The target is a bacterial NAD(P)-dependent oxidoreductase, or possibly one domain of it.

Target sequence: MNETRYKDVVGYVGLGNMGSGIATHLVEVGVRLVVFDLNPEAIAAVVAKGAKSAGSLEELAATSAVIIVCVDPQKQVERVVDELAEFLRPGQTVIIQSSVSPALVIEMAETMAQKGVKLFDAPVSGSHEDRRNGTLSVLTGATAEGVEAERALLESIGRPLYLDALGGGEVAKLANNAIMTVTRLATIESLEFGRAFGVSEENLAKAIKISSGGSWVLDNWEYFDEQLRSGFTLRMSSKQSREIIETAENRGVHMRMTEAALEHSKIIHEARYAHLTGQEPQASASI

Starting minibinder, 64 residues in three helices: EKTLAELAAEARSAIDKGSDPKEILALMRRVMQAVDEQGDDIDEELQEEIDELYDVAYDYFYFR

The two are predicted to dock like this:
């Protein structure tokens, strides 16, 4: 475990699923960390590892040079950032690790810039192990030059990938989700096509994996089938697909395959569910 | 025995702790069953908490 080269005090807001693991790792590599969460058990766990806690966002802002926001959902990010804005000072930095719309990142950054505060997105991707080991992908919505002051901190979290523009980290997450969603539906239909000709799913998957249609989705197919078999996939909101479409439209990009996926997702997933379980689906949420 | 609010809080806590995905799916199934049983009787504030829970679970399963 490499000790961090980052020297300033870091505030960390949000000790949920992603945040507690990252905060613990940052403490372990020697980051001077002050944490805030509404859950006292989550605070106690990270403080036991060597963090300090703040009793309020005001105290956190007063003691930190950089503040990482890792709360969910987006509505909570808005509340936290709005409150922090009352207390932040010129020269401070806010890093959004949460999943939020790219448009919201840009809006928040403009508001913070009026206060002399830098704000950029850096959502993360990786496993539970990557959180603990500091090997997350850090999808950084900036140029490397634009966040040079924070580079050592970002490298303590994981492996930064600089995505050029503000909001670029969030765009990368949305773009990946758009591909995954279309690929999942196409894979279901392709497996059904093979079955109609007497080709087993096992053998068809082998053939596709050595061909140009291979994908992470197919490589992890049982993971997707388990969520579908549980009924979770049938209950998923279409909110993310609608956000992708709207965000792209505001920039003159038409997400035609994402629109098709949104339109056909229910029918395709229900057919797969019936195949997997022998049951009619009970989920009723509109897509 | 457990209310929908208690089930949702249990599922959210398991997600926040990084519990095994199979355990989280089992808890989410119980939440979904309780939602189905209550139907239109779920108050607006609790429904918002359930919607947030689904979003958080989605991120847990598909963005890690």

The site includes a largely helical stretch from Glu222 to Gln240, with nonpolar surface at Tyr223, Phe232 and Met236, and a charged region around Asp72. Every verdict on binding here, like every structure, comes from computation rather than experiment.

Edited residues belong to the binder, and their contact partners to the target. Each mutant is built on the incumbent, the best design so far, and its edits are dropped unless it comes out ahead.

What follows from Pro21 to Trp, Glu52 to Asp and Phe61 to Asp? Pro21 has no steady partner, Glu52 touches Pro73, and Phe61 lies against Tyr223, Gln227 and Phe232.

Result: Predicted affinity increases, and this mutant becomes the incumbent. The binder shifts, with Trp21 covering Glu222, Tyr223 and Glu226, and binder Lys22 pairing with Glu222. These gains may outweigh the thinner contacts of both aspartates.

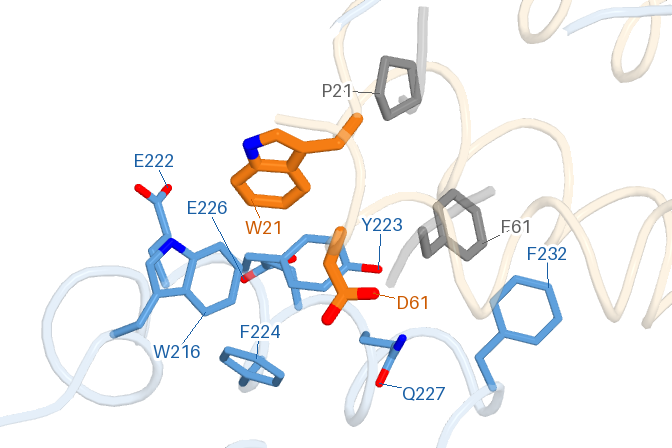
Phe61 to Asp and Pro21 to Trp near target Tyr223, with old side chains gray, new ones orange and target residues blue. In every panel, a dashed line is a polar contact in that particular model; the text follows the consensus of the predictions, so the two can differ.

How about Tyr54 to Phe, Tyr58 to Gln and Asp61 to Phe? Both tyrosines touch Phe232 and Met236, Tyr54 also hydrogen-bonds to Arg235, and Asp61 meets only Tyr223.

Result: The mutant comes out ahead in the prediction and is kept. Phe54 stays against Phe232 and Arg235, Gln58 hydrogen-bonds to the Ser237 backbone, and Phe61 recovers Gln227 and Phe232. A ring probably suits that aromatic neighborhood better than a charge.

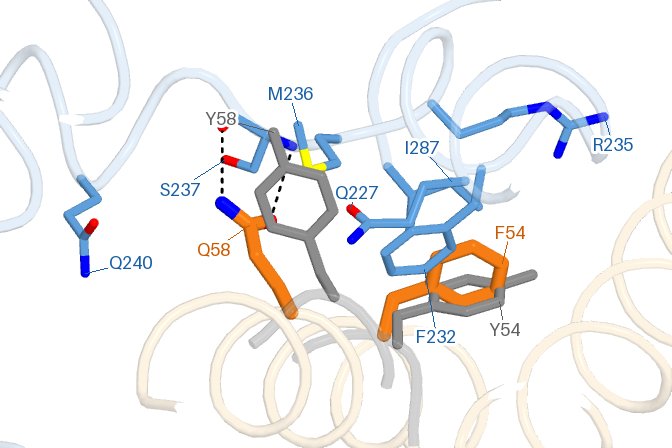
Tyr58 to Gln and Tyr54 to Phe near target Phe232 and Ser237.

Asp55 forms a salt bridge with Lys239, while Tyr62 touches Met180, Met236 and Gln240. What do Asp55 to Glu and Tyr62 to Asn do?

Result: The pair is expected to enhance affinity and carries forward. Glu55 keeps the bridge and reaches Pro73, plausibly through its extra length. Asn62 retains Met180, and binder Arg12 pairs with Asp72.

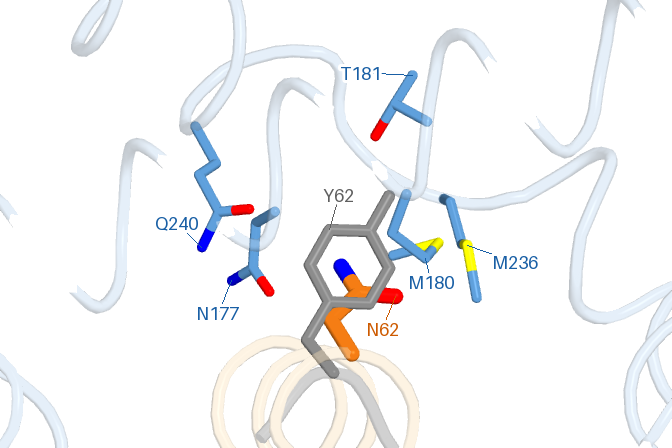
Tyr62 to Asn near target Met180, Met236 and Gln240.

What about Leu25 to Phe, Asp59 to Glu and Phe63 to Pro? Leu25 rests on Glu226, Gln227, Ser230 and Phe232, Asp59 grazes Gln240, and Phe63 meets Lys173 and Asn177.

Result: Predicted affinity decreases sharply. Phe25 trades Phe232 for Tyr223, Glu59 finds no partner, and Pro63 makes a backbone hydrogen bond to Asn177. Proline may distort the end of helix 3, or the larger residue 25 may fit poorly.

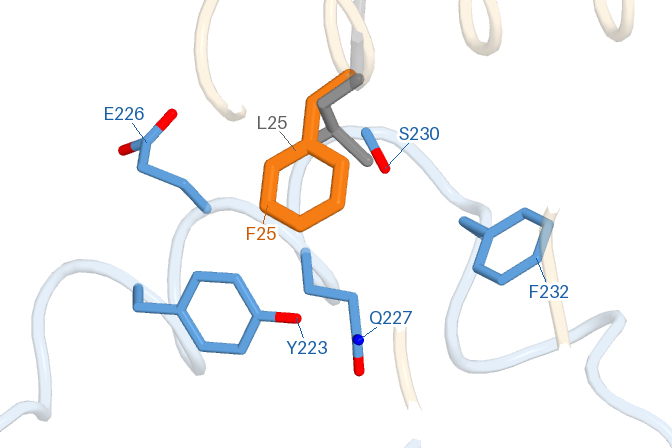
Leu25 to Phe near target Tyr223, Gln227 and Phe232.

Ile15 touches target Asn17, Met32 covers Gly231, Phe232 and Arg235, and Glu48 bridges to Lys75 and Arg79. How do Ile15 to Gln, Met32 to Trp and Glu48 to Gln fare?

Result: They come out far behind in the prediction. Trp32 adds Ser230, but Gln15 keeps only a backbone hydrogen bond and Gln48 loses both salt bridges. Removing an acid beside two basic residues is a likely cost.

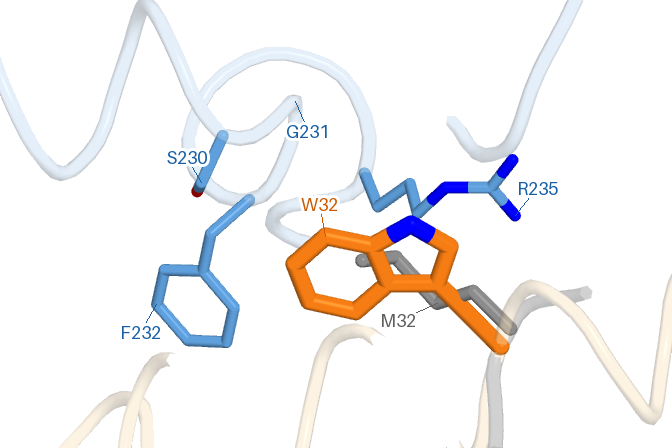
Met32 to Trp near target Gly231, Phe232 and Arg235.

What happens with Asp36 to Glu, Phe54 to Val and Glu55 to Arg? The old residues engage Arg235, Phe232 and Lys239, respectively.

Result: Predicted affinity is much lower. Arg55 pairs with Asp72, but the bridges to Arg235 and Lys239 disappear. Valine, which scarcely reaches Phe232, seems too short to replace the ring.

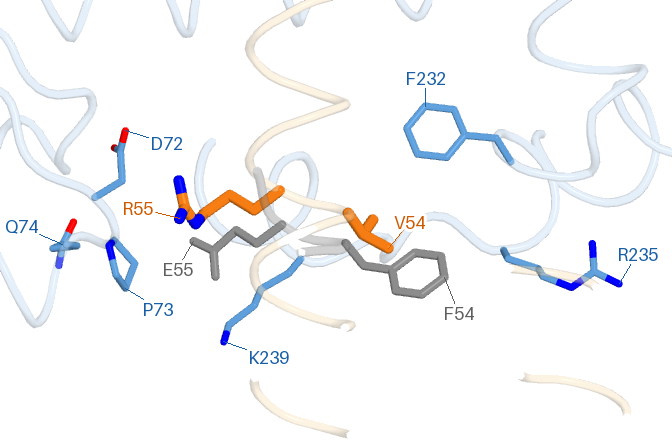
Phe54 to Val and Glu55 to Arg near target Asp72 and Phe232.

Val56 touches Asp72, Gln58 meets Met236 and Ser237, and Phe61 spans Tyr223, Gln227 and Phe232. Where do Val56 to Trp, Gln58 to Trp and Phe61 to Asp lead?

Result: The combination is expected to hurt greatly. Trp56 has no steady partner, Trp58 spreads over Phe232 and its neighbors, and Asp61 pairs with Lys173. The binder moves and its Leu25 leaves Phe232, suggesting that added bulk disturbs the fit.

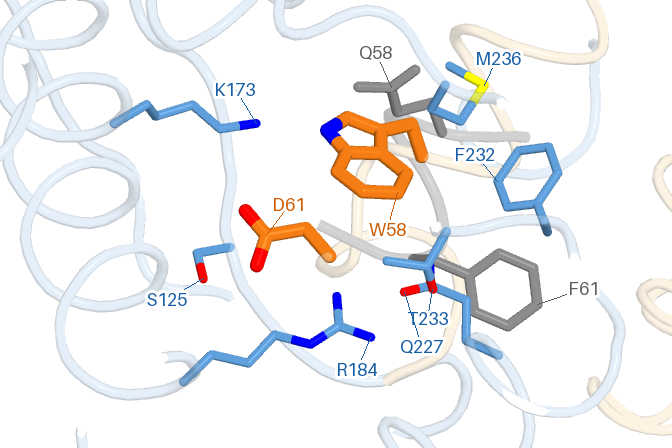
Gln58 to Trp and Phe61 to Asp near target Lys173 and Phe232.

And Gly18 to Tyr, Leu25 to Gln and Met32 to Ser? Gly18, in a loop, brushes target Asn17 and His128, while the other two help helix 2 cover Phe232.

Result: Predicted affinity decreases steeply, and the binder cannot be placed reliably. There are no contacts to interpret, though losing two nonpolar side chains is a plausible cause.

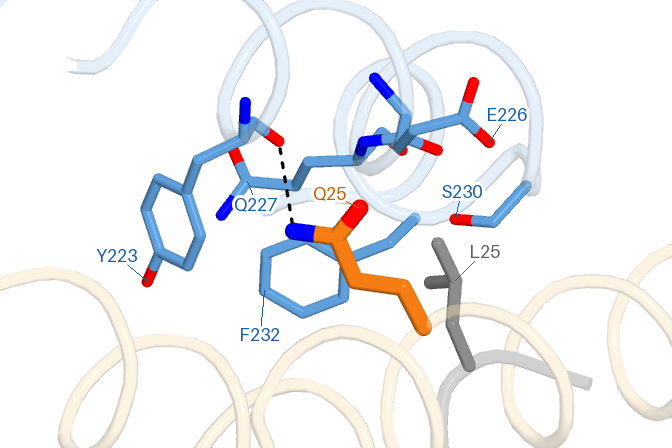
Leu25 to Gln near target Glu226, Gln227 and Phe232.

Ile15 contacts target Asn17, Lys22 pairs with Glu222, and Phe54 leans on Phe232. What of Ile15 to Leu, Lys22 to Met and Phe54 to Asp?

Result: This mutant lands far behind in the prediction, again without a trustworthy placement. Removing a salt bridge and putting a charge beside Phe232 could both contribute.

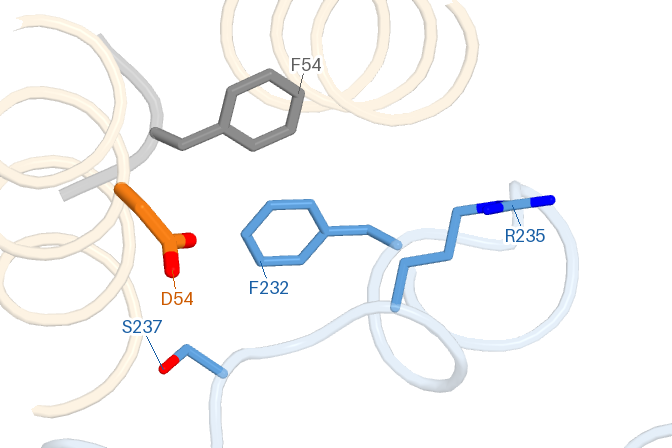
Phe54 to Asp near target Phe232 and Arg235.

What comes of Arg29 to Gln, Asp59 to Asn, Phe63 to Gln and Arg64 to Asn? Arg29 grazes Ser230, Asp59 grazes Gln240, Phe63 touches Lys173 and Asn177, and Arg64 touches Tyr223.

Result: Predicted affinity is higher, making this the incumbent. Gln29 settles on Ser230, Asn59 hydrogen-bonds to Asp72, and binder Phe54 gains Arg235 and Met236, while Gln63 and Asn64 make only light contact. A neutral amide at 59 probably suits Asp72 better than another acid.

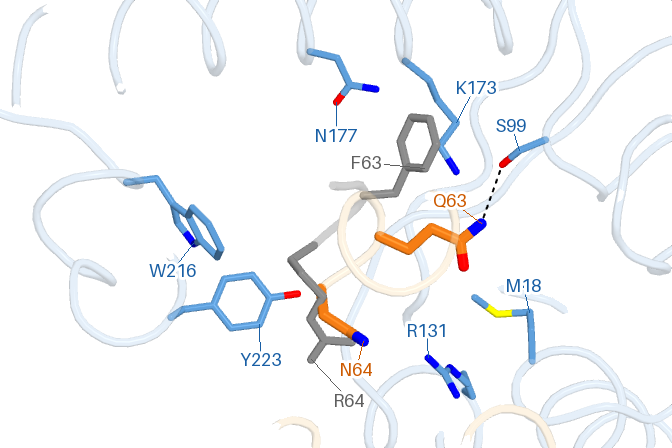
Phe63 to Gln and Arg64 to Asn near target Lys173 and Tyr223.

Lys22 and Asp52 form salt bridges with Glu222 and Lys75, respectively, and Asn62 now hydrogen-bonds to Gln240. How do Lys22 to Asn, Asp52 to Trp and Asn62 to Gly compare?

Result: They are expected to reduce affinity greatly. Trp52 lies on Asp72 and Pro73 in a shifted complex, but all three polar links vanish. New bridges from binder Glu44 and Glu45 apparently cannot compensate.

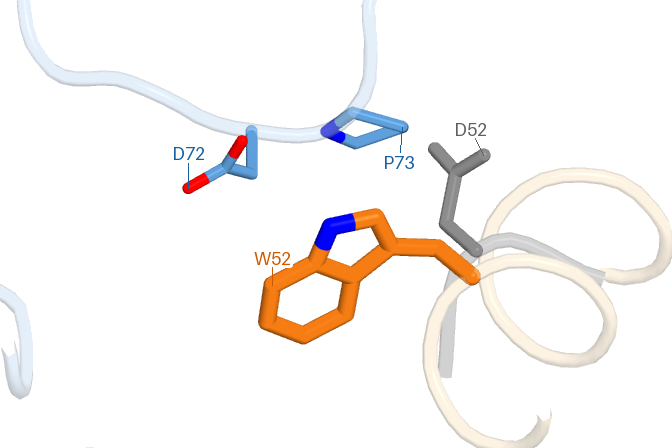
Asp52 to Trp near target Asp72 and Pro73, with the old binder overlaid on the new pose.

What about Asp16 to Ser, Trp21 to His and Met28 to Tyr? Asp16 bonds backbone to backbone with target Asn17, Trp21 covers Glu222, Tyr223 and Glu226, and Met28 skims Phe232.

Result: Predicted affinity is lower. Ser16 keeps the bond and Tyr28 meets Phe232, but binder Met32 loses Phe232, His21 only brushes Tyr223, and the Lys22 bridge breaks. Histidine may be too small to replace tryptophan here.

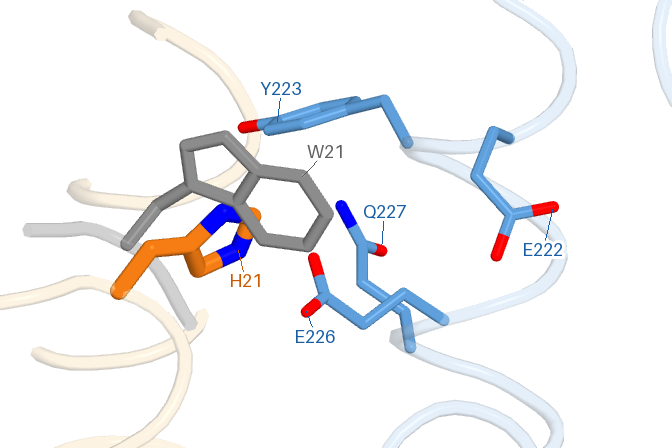
Trp21 to His near target Glu222, Tyr223 and Glu226.

Neither Glu1 nor Leu53 steadily touches the target. What follows from Glu1 to Met and Leu53 to Val?

Result: Predicted affinity is essentially unchanged, so the incumbent stays. Both replacements also lack partners, which likely explains it.

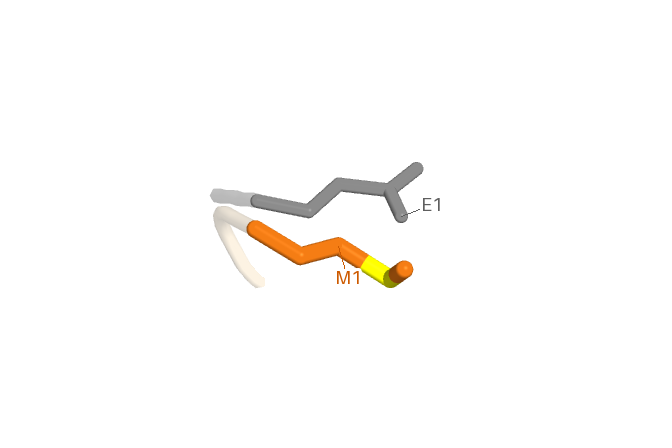
Glu1 to Met, with no target residue close enough to draw.

Lys22 pairs with Glu222, Gln29 touches Ser230, and Glu55, near the like-charged Asp72, contacts Pro73 and the Gln74 backbone. What do Lys22 to Ser, Gln29 to Lys and Glu55 to Asp bring?

Result: Together they are expected to hurt. Asp55 bridges to Lys239, but Ser22 loses Glu222 and Lys29 hardly reaches Ser230. The losses along helix 2 may outweigh the gain.

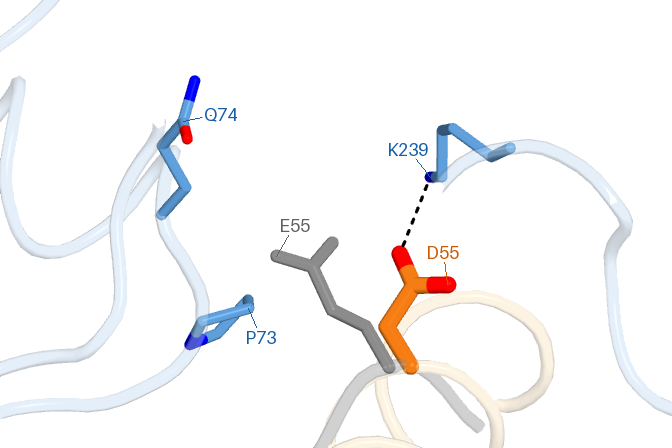
Glu55 to Asp near target Pro73, Gln74 and Lys239.

How about Leu25 to Ala, Val35 to Gln and Phe61 to Leu? Leu25 rests on Glu226, Gln227 and Ser230, Val35 grazes Arg235, and Phe61 meets Tyr223, Gln227 and Phe232.

Result: The mutant comes out behind in the prediction. Leu61 keeps the ring's partners and Gln35 hydrogen-bonds to Arg235, so suspicion falls on Ala25, which only skims Ser230.

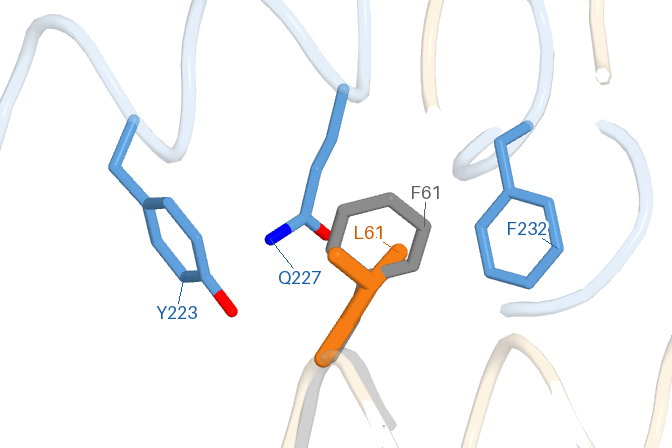
Phe61 to Leu near target Tyr223, Gln227 and Phe232.

Gln58 now touches Phe232, while Gln63 brushes Lys173 and Asn64 brushes Tyr223. What happens with Gln58 to Trp, Gln63 to Ser and Asn64 to Glu?

Result: Predicted affinity decreases. Trp58 adds Met236 and Gln240, Ser63 stays peripheral, and Glu64 pairs with Arg131. The contacts do not explain the decline.

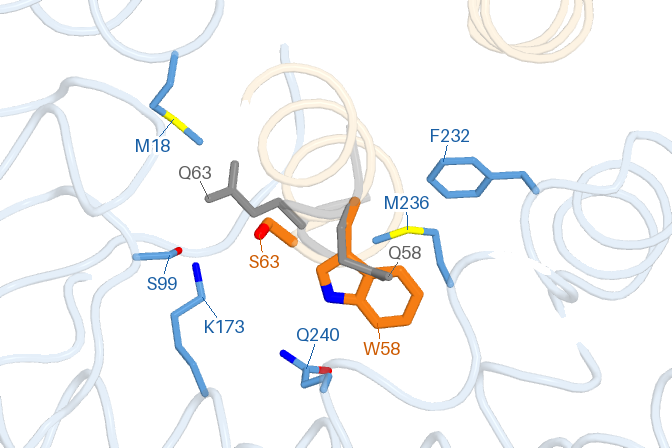
Gln58 to Trp and Gln63 to Ser near target Lys173 and Phe232.

Where do Ile15 to Lys, Leu25 to Phe, Tyr60 to Gly and Phe61 to Glu lead? Ile15 and Tyr60 graze target Asn17, while Leu25 and Phe61 share Gln227 and cover neighboring surface.

Result: Predicted affinity is far lower. The binder shifts, Phe25 reaches Tyr223 and Phe232, and the other replacements make little or no contact. Glycine may loosen helix 3 just as Glu61 gives up nonpolar packing.

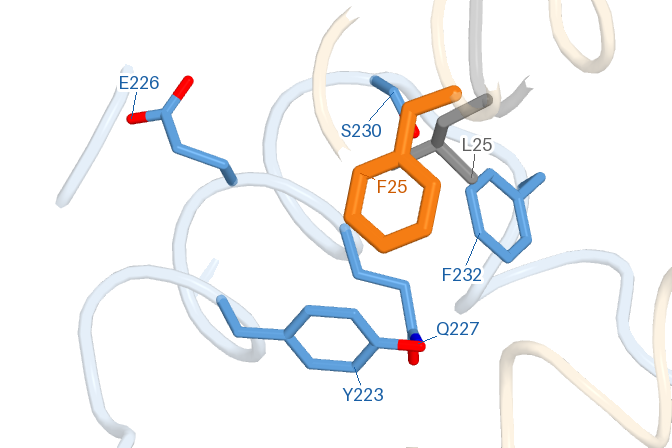
Leu25 to Phe near target Tyr223, Glu226 and Phe232.

The best design overall is the incumbent completed by Gln29, Asn59, Gln63 and Asn64. It also carries Trp21, Asp52, Phe54, Glu55, Gln58 and Asn62, and its predicted affinity is far higher than the starting design's.

Final sequence: EKTLAELAAEARSAIDKGSDWKEILALMQRVMQAVDEQGDDIDEELQEEIDDLFEVAQNYFNQN

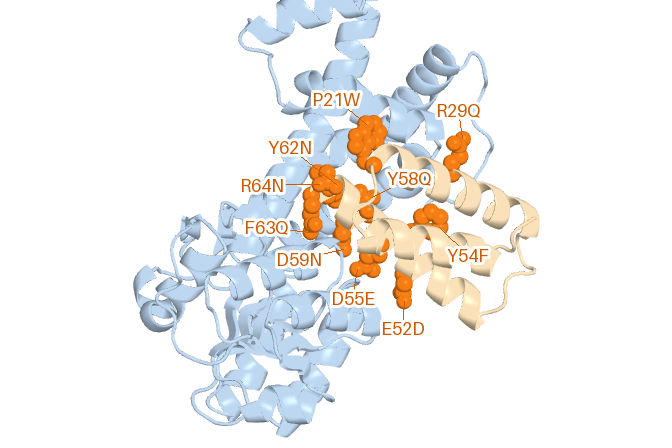
The final complex, with the target pale blue, the binder pale orange and side chains changed from the start as orange spheres.

What, then, does this target want? The predictions favor nonpolar coverage from its Tyr223 to Met236: a broad ring at binder position 21, leucine at 25, methionine at 32, and phenylalanines at 54 and 61. Around that patch they favor complementary charges, with binder Lys22 facing Glu222, Asp36 facing Arg235, and Glu48 and Asp52 facing Lys75. Neutral amides appear to suit binder positions 29, 58, 59 and 62.

The predictions discourage shrinking the nonpolar anchors, removing those salt bridges, putting tryptophan at 32, 52, 56 or 58, and placing glycine or proline late in helix 3. Because every edit comes with others, these preferences remain inferences about any single position.